Changing a minibinder against ThiS

The target is the sulfur carrier protein ThiS from Actinomycetes.

Target sequence: MSVTVTANGRSVTLADGAAVTDLLDQLGWSNRTVAVEHNGEALIRSEHPTTSLRDGDTLEIVKAVAGG

Starting binder sequence: SNRIPPEEFFEFLKKQLKEYGDPKAVAEYVAKLMVSEGWTSEEVKDWYFDMADYFDTIKDPEDRKVAKRLSIVTTQARGKFEELIEELKKANQ

Predicted complex (target, then binder):
């Protein structure tokens, strides 16, 4: 009933069926100010809500700014 | 300052990525160029979101693959821009 992914080297556990946007929400990061690689594949912003996470997925998240 | 439309900037970034082959190198180059041309943090923020909006409109499969790579470049360029501006402020103390 849950999935565990690695985001920037940290384990994050999410509800089954979670998407990239759910991961970002849980991390407290804005979908609008990050870029995401999902298992080595870069995403554009509109793909975040439709990219489903699976157990063992690896994500690299780049934030545009520290303060904004 | 003189801002380039998102479509034109996309073509510019495609060319730079092809020449350099390294997203971080392109991001750094773009950030330095924006600093030298006098862009403000607000202008770079507007550019970042305009580019993200533009990428979402792209349907051509080859261009879409490039746009995905460039979404990393634009994010890193904005981050690098803010780093450079902060360094300049400290150097001018």
């Amino acid at each position: 009933m849950s999935v565990t992914v690695t985001a920037n080297g940290r384990s994050v556990t999410l509800a089954d069926g979670a998407a990239v946007t759910d991961l970002l929400d849980q991390l407290g990061w804005s979908n609008r100010t990050v870029a995401v690689e999902h298992n080595g594949e870069a995403l554009i912003r509109s793909e975040h809500p439709t990219t489903s996470l699976r157990d063992g997925d690896t994500l690299e998240i780049v934030k545009a700014v520290a303060g904004g | 300052s003189n801002r380039i439309p998102p479509e034109e900037f996309f073509e510019f970034l495609k060319k730079q990525l092809k020449e350099y082959g390294d997203p971080k190198a392109v991001a750094e180059y773009v950030a330095k160029l924006m600093v030298s041309e006098g862009w403000t943090s607000e202008e770079v923020k507007d550019w970042y979101f305009d580019m993200a909006d533009y990428f979402d409109t792209i349907k051509d499969p080859e261009d879409r693959k490039v746009a995905k790579r460039l979404s990393i470049v634009t994010t890193q360029a904005r981050g690098k821009f803010e780093e450079l501006i902060e360094e300049l402020k400290k150097a001018n103390q």

Every structure and effect described here comes from computer prediction, and none has been measured.

What does changing the binder's alanine 67 to glutamine and glutamate 82 to histidine do to its affinity for the target? It lowers the predicted affinity sharply. Both positions lie in helix 4 of the starting design, our template, where Ala67 grazes the target's Ile44 and Glu82 rests against the target's Val65. The variant cannot be placed reliably on the target, so its contacts are unknown and neither change can be singled out.

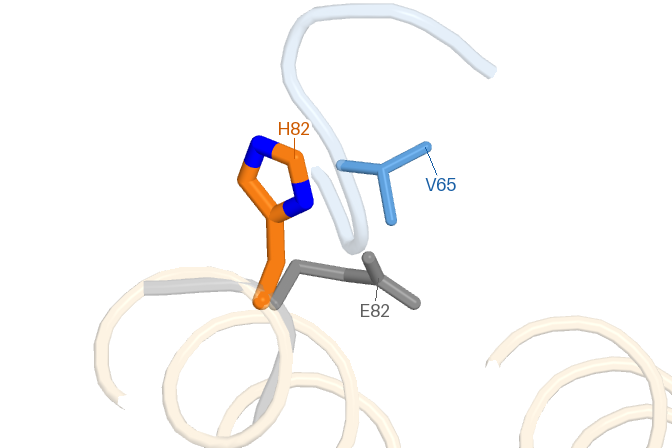
Glutamate 82 to histidine near the target's Val65, with the variant laid onto the earlier design's pose, the old side chain gray, the new one orange and the target's residues blue. Dashes in these pictures mark polar contacts in a single prediction; the text goes by what most predictions agree on, which may be fewer bonds.

Is changing phenylalanine 55 to tyrosine and arginine 64 to glycine likely to be harmful to binding? Yes, it is predicted to be harmful. In the template, Phe55 of helix 3 only brushes the target's Ile44, while Arg64 of helix 4 lies against that isoleucine and forms a salt bridge with the target's Glu47. Glycine can supply neither interaction and tends to loosen helices. That is a plausible cause, although the variant has no dependable pose in which to check it.

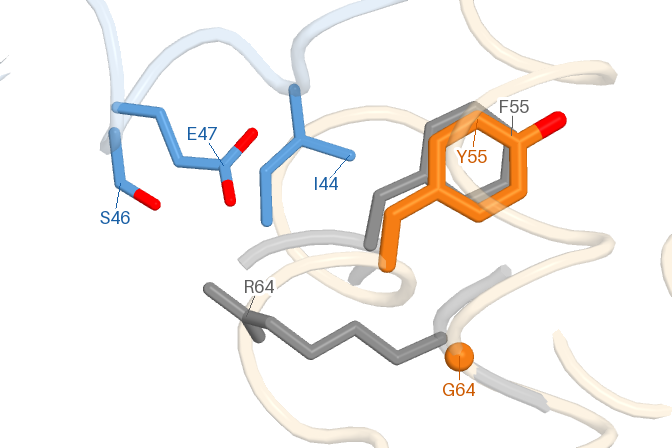
Arginine 64 to glycine and phenylalanine 55 to tyrosine, with the target's Ile44, Ser46 and Glu47.

Is binding better after changing alanine 52 to glutamine and aspartate 56 to glutamine, or not? It is predicted to be worse. Both sit in helix 3, with Ala52 just reaching the target's Arg45. The binder's Asp56 pairs with that arginine's charge and hydrogen bonds to the target's Ser46, including its backbone, at the start of a short helix. Such sites often suit a small acidic side chain, and glutamine is longer and neutral. The variant's placement is too uncertain to confirm this explanation.

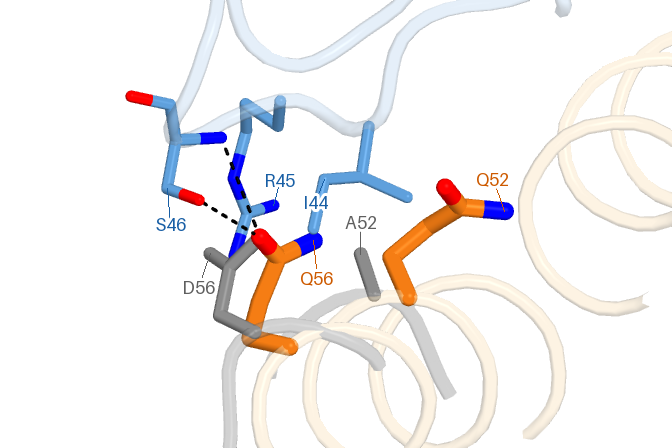
Aspartate 56 to glutamine and alanine 52 to glutamine, with the target's Ile44, Arg45 and Ser46.

Is binding preserved in the variant that changes aspartate 56 to glutamate and alanine 67 to leucine? No, predicted binding is greatly reduced, and no trustworthy pose emerges. Glutamate keeps the charge but adds a carbon, which could disturb the fit to the target's Arg45 and Ser46. Leucine, meanwhile, adds bulk close to the target's Ile44. Both variants that enlarge Ala67 fare very poorly, but each carries a second change, so crowding there remains a suspicion.

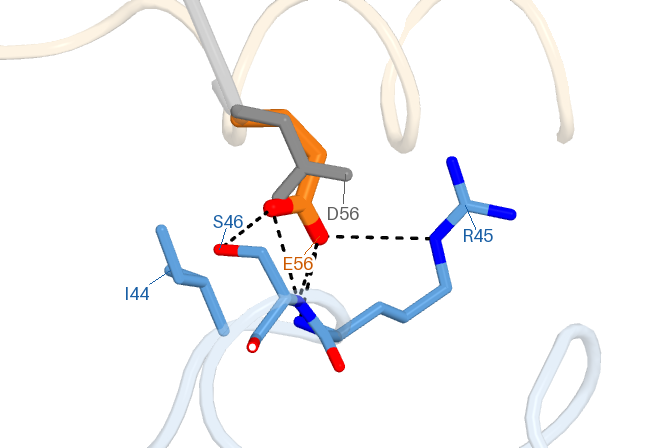
Aspartate 56 to glutamate, with the target's Ile44, Arg45 and Ser46.

Does changing phenylalanine 55 to tryptophan and threonine 75 to isoleucine do anything to binding at all? Yes, it weakens modelled binding greatly. The template's Thr75, in helix 4, nestles among the target's strand residues Ala35, Val62 and Lys63 and the adjoining Ala64. Isoleucine might seem suited to this largely nonpolar patch, but it needs more room, as does tryptophan beside the target's Ile44. Without a reliable pose, we cannot tell whether either is too large.

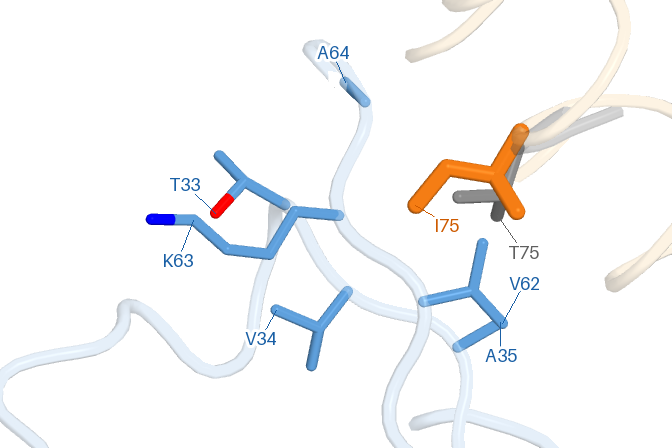
Threonine 75 to isoleucine, with the target's Thr33, Val34, Ala35, Val62, Lys63 and Ala64.

What happens to affinity when phenylalanine 49 changes to leucine and isoleucine 72 to serine? The predicted affinity falls steeply. In the template, Phe49 of helix 3 leans on the target's Arg32, and Ile72 of helix 4 covers the target's Ala35 and Ala42. Alanines offer a low, nonpolar surface that a small polar serine would cover poorly. This may explain the loss, but the variant's position is unresolved and the leucine could contribute.

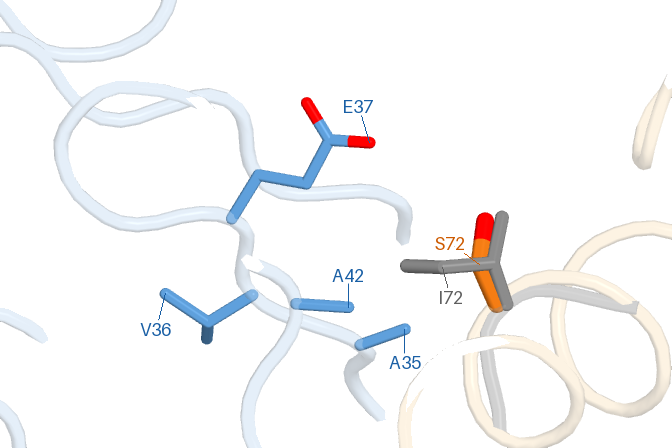
Isoleucine 72 to serine, with the target's Ala35, Val36, Glu37 and Ala42.

Is changing aspartate 53 to glutamate and threonine 75 to asparagine likely to harm binding? Yes, the prediction is for severe harm, again with no credible pose. The template's Asp53, in helix 3, forms a salt bridge with the target's Arg45, which a longer acid might meet at a different angle. Asparagine would replace threonine's compact, branched shape with a polar amide beside the target's Ala35 and Val62. Neither replacement for Thr75 has been tested alone, so the case for threonine is suggestive.

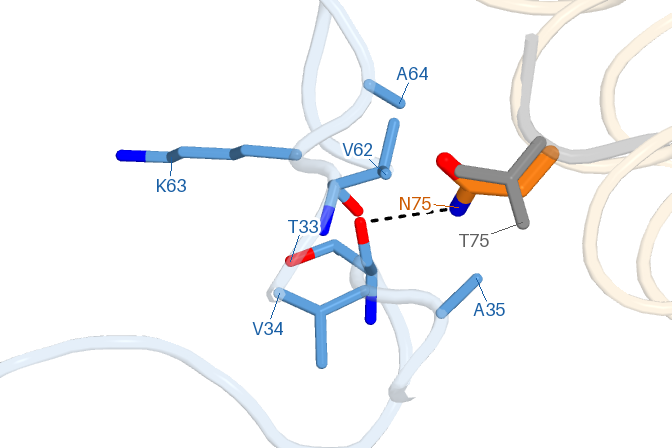
Threonine 75 to asparagine, with the target's Thr33, Val34, Ala35, Val62, Lys63 and Ala64.

Is binding better after changing phenylalanine 49 to tryptophan and phenylalanine 55 to tyrosine? No, it is expected to be worse. These changes put a larger ring near the target's Arg32 and a hydroxyl group near the target's Ile44. Aromatic rings can stack with arginine, but there is no sign here that a bigger one helps. The variant lacks a believable pose, so contacts cannot explain the result, and the starting design remains the template.

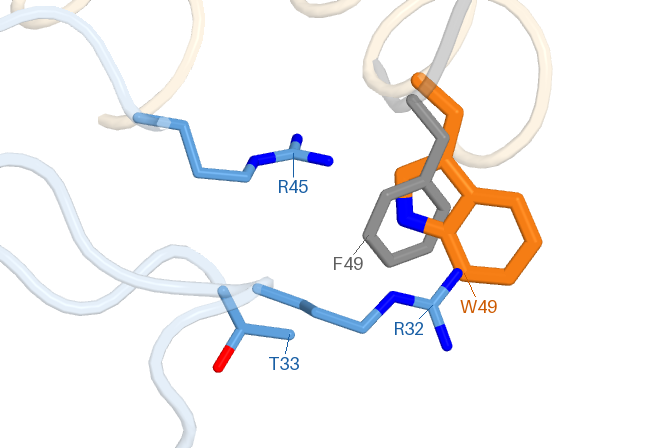
Phenylalanine 49 to tryptophan, with the target's Arg32, Thr33 and Arg45.

Is binding preserved when phenylalanine 49 alone changes to glutamate? In the prediction, it is preserved and improved. Where phenylalanine simply lay against the target's Arg32, glutamate forms salt bridges with both Arg32 and Arg45. There are costs: the binder's Asp53 and Asp56 lose their bridges to that Arg45, and the binder's Tyr48 leaves the target's Thr33. Since this is a single change, the net gain belongs to Glu49, probably because a negative charge suits a site flanked by arginines. This variant becomes the template.

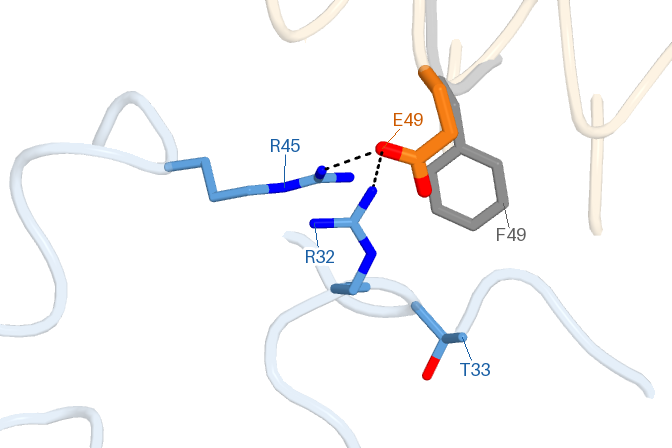
Phenylalanine 49 to glutamate, with the target's Arg32, Thr33 and Arg45.

Does changing alanine 52 to glutamine and glycine 79 to alanine affect binding at all? Yes, it strengthens predicted binding. Gln52 lies against the target's Arg45, which alanine hardly reached. In helix 4, Ala79 trades glycine's backbone hydrogen bond with the target's Ala64 for close packing with the same residue, and alanine generally steadies a helix. The binder's Tyr48 and Thr75 lose contact with the target's Ala64 and Lys63, respectively. Either change could supply the gain, and both enter the template. Gln52's acceptability here also points toward the loss of Asp56 as the trouble in its earlier pairing.

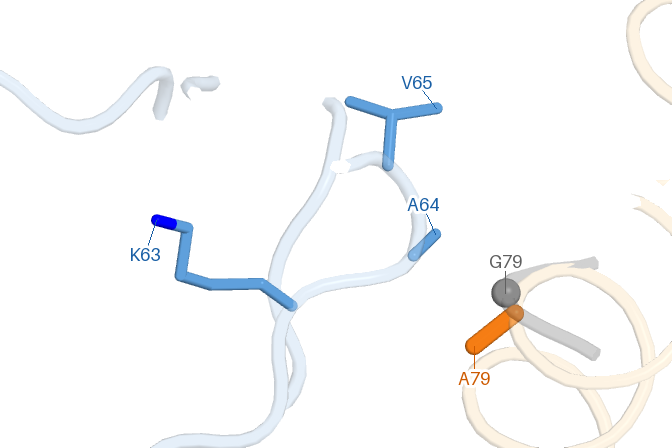
Glycine 79 to alanine, with the target's Lys63, Ala64 and Val65.

What does changing lysine 68 to glutamate and arginine 69 to glutamate do to affinity? It lowers the computed affinity drastically. The template's Lys68, in helix 4, stretches across the target's Ala42 and Ile44 and forms a salt bridge with Glu47. Glutamate keeps the nonpolar contacts but brings a negative charge close to that target acid, and the binder shifts position. Position 69 only skims the target's Ala42 with either side chain, so repulsion at 68 is the likelier cause.

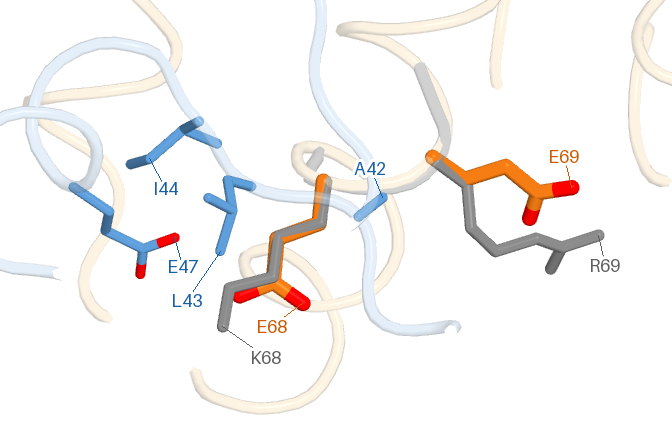
Lysine 68 to glutamate and arginine 69 to glutamate, with the target's Ala42, Leu43, Ile44 and Glu47.

Is changing isoleucine 72 to tyrosine and glutamine 76 to valine likely to hurt binding? Yes, the modelled effect is harmful. Tyr72 meets the target's Val62 but gives up isoleucine's hold on Ala35 and Ala42. At 76, also in helix 4, valine is as marginal a neighbor of the target's Val62 as glutamine was. The binder's Thr75 regains the target's Lys63, and the backbone hydrogen bond between binder position 79 and the target's Ala64 returns, yet these are not enough. Together with the serine variant, this suggests that position 72 needs a medium-sized nonpolar side chain.

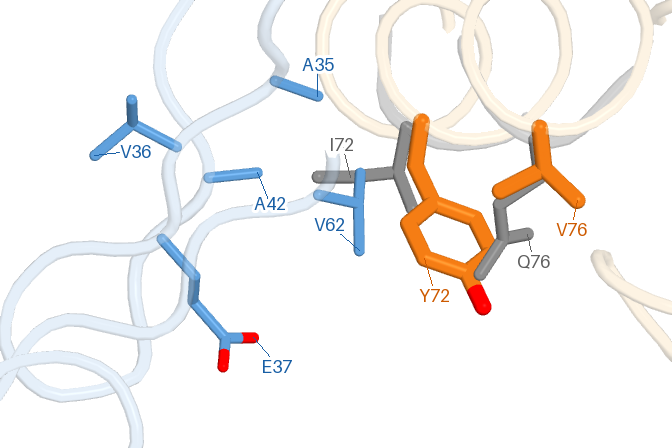
Isoleucine 72 to tyrosine and glutamine 76 to valine, with the target's Ala35, Val36, Glu37, Ala42 and Val62.

Is binding better after changing asparagine 2 to proline and glutamine 76 to methionine, or not? Better, according to the prediction. Position 2 sits in a loop and has no lasting contact with the target before or after, and Met76, like glutamine, only grazes the target's Val62. The binder's Thr75 and Ala79 recover the same interactions as in the preceding variant, this time with Ile72 retained. Methionine is a sensible neighbor for valine, but the contacts do not really explain the gain. Both changes are carried forward.

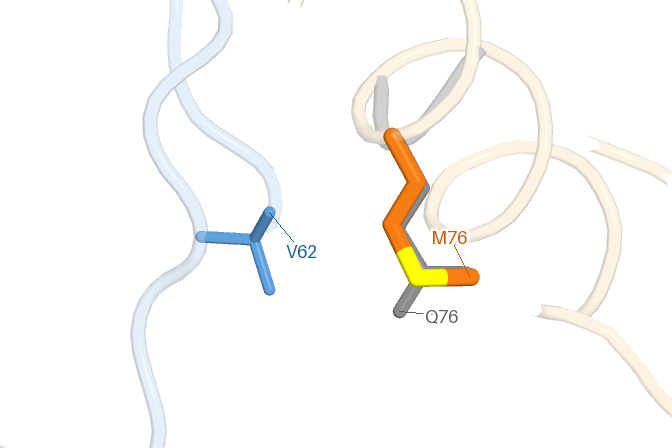
Glutamine 76 to methionine, with the target's Val62.

Is binding preserved in the variant that changes arginine 64 to leucine and lysine 68 to arginine? Yes, and it is predicted to improve. Leu64 stays against the target's Ile44 while giving up the salt bridge to Glu47. Arg68 maintains its position's bridge to that glutamate and now lies along the target's Ala42 and Leu43 instead of Ala42 and Ile44. Elsewhere, the binder's Phe55 settles onto the target's Ile44, Met76 closes on its Val62, and Ser71 regains a hydrogen bond to its Leu43 backbone that the starting design had. The binder's Ala79 loses its backbone hydrogen bond.

The inference is that position 64 can do without a charge if it still covers the target's Ile44, which glycine could not. The two changes share the credit, and both join the template.

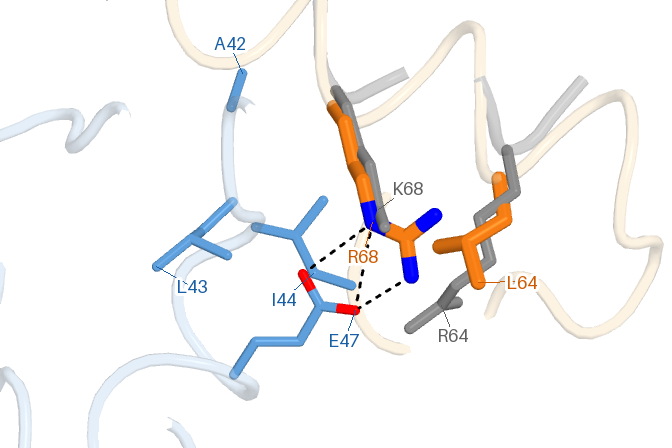
Lysine 68 to arginine and arginine 64 to leucine, with the target's Ala42, Leu43, Ile44 and Glu47.

Does changing glutamine 52 to tryptophan and arginine 68 to histidine do anything to binding? Yes, it weakens predicted binding severely. Gln52 by now only brushes the target's Arg45, whereas tryptophan spreads over its Ala35, Ile44 and Arg45. His68 touches the target's Ala42, Leu43, Ile44 and Glu47, but being mostly uncharged, it offers the glutamate a hydrogen bond in place of a salt bridge. The binder's Ile72 gains contact with the target's Glu37, while Leu64 and Met76 part from the target's Ile44 and Val62. The new contacts apparently cannot make up for the lost charge pairing and nonpolar fit.

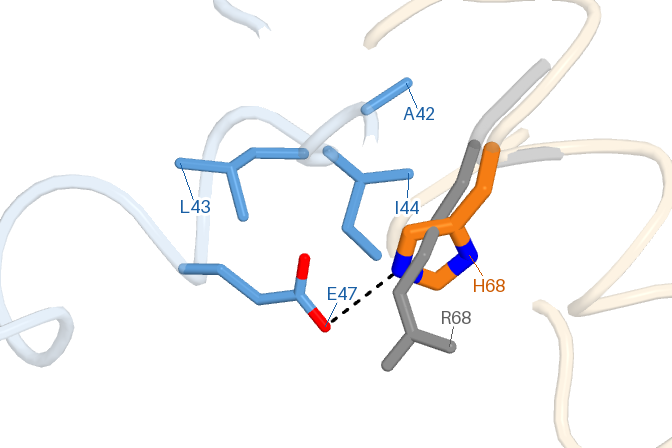
Arginine 68 to histidine, with the target's Ala42, Leu43, Ile44 and Glu47.

What does changing aspartate 56 to glutamate and methionine 76 to aspartate do to affinity? It lowers the expected affinity. Glu56 still hydrogen bonds to the target's Ser46 and adds contacts with Ile44 and the Arg45 backbone, but it lacks the salt bridge to Arg45 that Asp56 makes in this template. Asp76 all but loses the target's Val62, a poor partner for a charge. Although the binder's Ala79 recovers its backbone hydrogen bond, Asp53 loses the target's Arg45, and Phe55 and Leu64 leave the target's Ile44. Either change could be responsible.

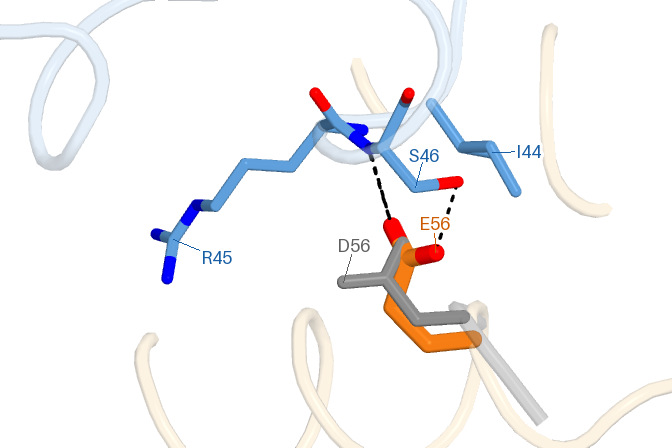
Aspartate 56 to glutamate, with the target's Ile44, Arg45 and Ser46.

Is changing glutamate 49 to methionine and glutamate 82 to lysine likely to be harmful to binding? Yes, harm is predicted. Methionine rests on the target's Arg32, much as the original phenylalanine did, and the salt bridges to Arg32 and Arg45 disappear. The binder's Tyr48 returns to the target's Thr33. Position 82 stays peripheral, skimming the target's Ala64 before and Ala66 after, so the missing charge at 49 is the more probable cause. The template stays as it was.

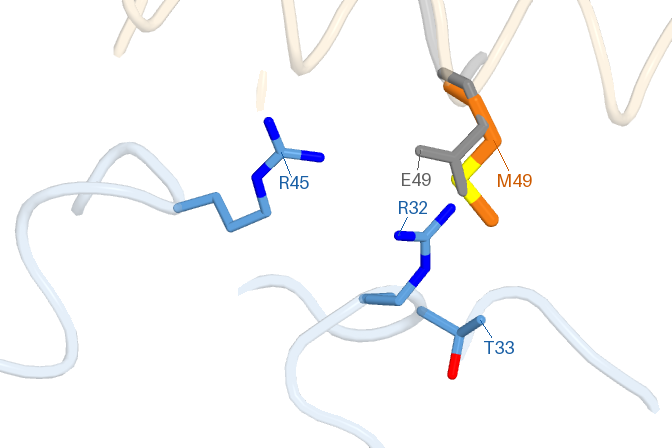
Glutamate 49 to methionine, with the target's Arg32, Thr33 and Arg45.

The best design overall is the variant that introduced Leu64 and Arg68, which also carries Pro2, Glu49, Gln52, Met76 and Ala79. It is predicted to bind far better than the starting design, and its interface is modelled with confidence.

Final binder sequence: SPRIPPEEFFEFLKKQLKEYGDPKAVAEYVAKLMVSEGWTSEEVKDWYEDMQDYFDTIKDPEDLKVARRLSIVTTMARAKFEELIEELKKANQ

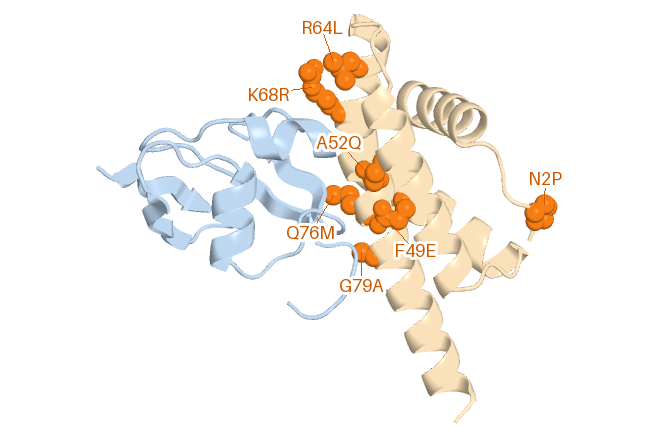
The whole final complex, with the target pale blue, the binder pale orange and the side chains that differ from the start as orange spheres.

Against ThiS, the predictions favor acids on binder helix 3 and a closely fitting, largely nonpolar face on helix 4. The clearest evidence is for glutamate at 49, pairing with the target's Arg32 and Arg45. Aspartates at 53 and 56 also engage that Arg45, with Asp56 hydrogen bonding to the target's Ser46. Position 68 appears to need a long, positive side chain for the target's Glu47.

Around these charges, the predictions favor Phe55 and Leu64 over the target's Ile44, Ser71 bonded to its Leu43 backbone, and Ile72 over its Ala35 and Ala42. Compact Thr75 fits against the target's strands, Met76 meets its Val62, and Arg78 and Ala79 flank its Ala64.

The predictions argue against an acid or histidine at 68, a nonpolar residue at 49, glycine at 64, a charge at 76, longer side chains at 56, and large departures in size or polarity at 72 and 75. These warnings rest mostly on paired changes, so they are guides rather than rules.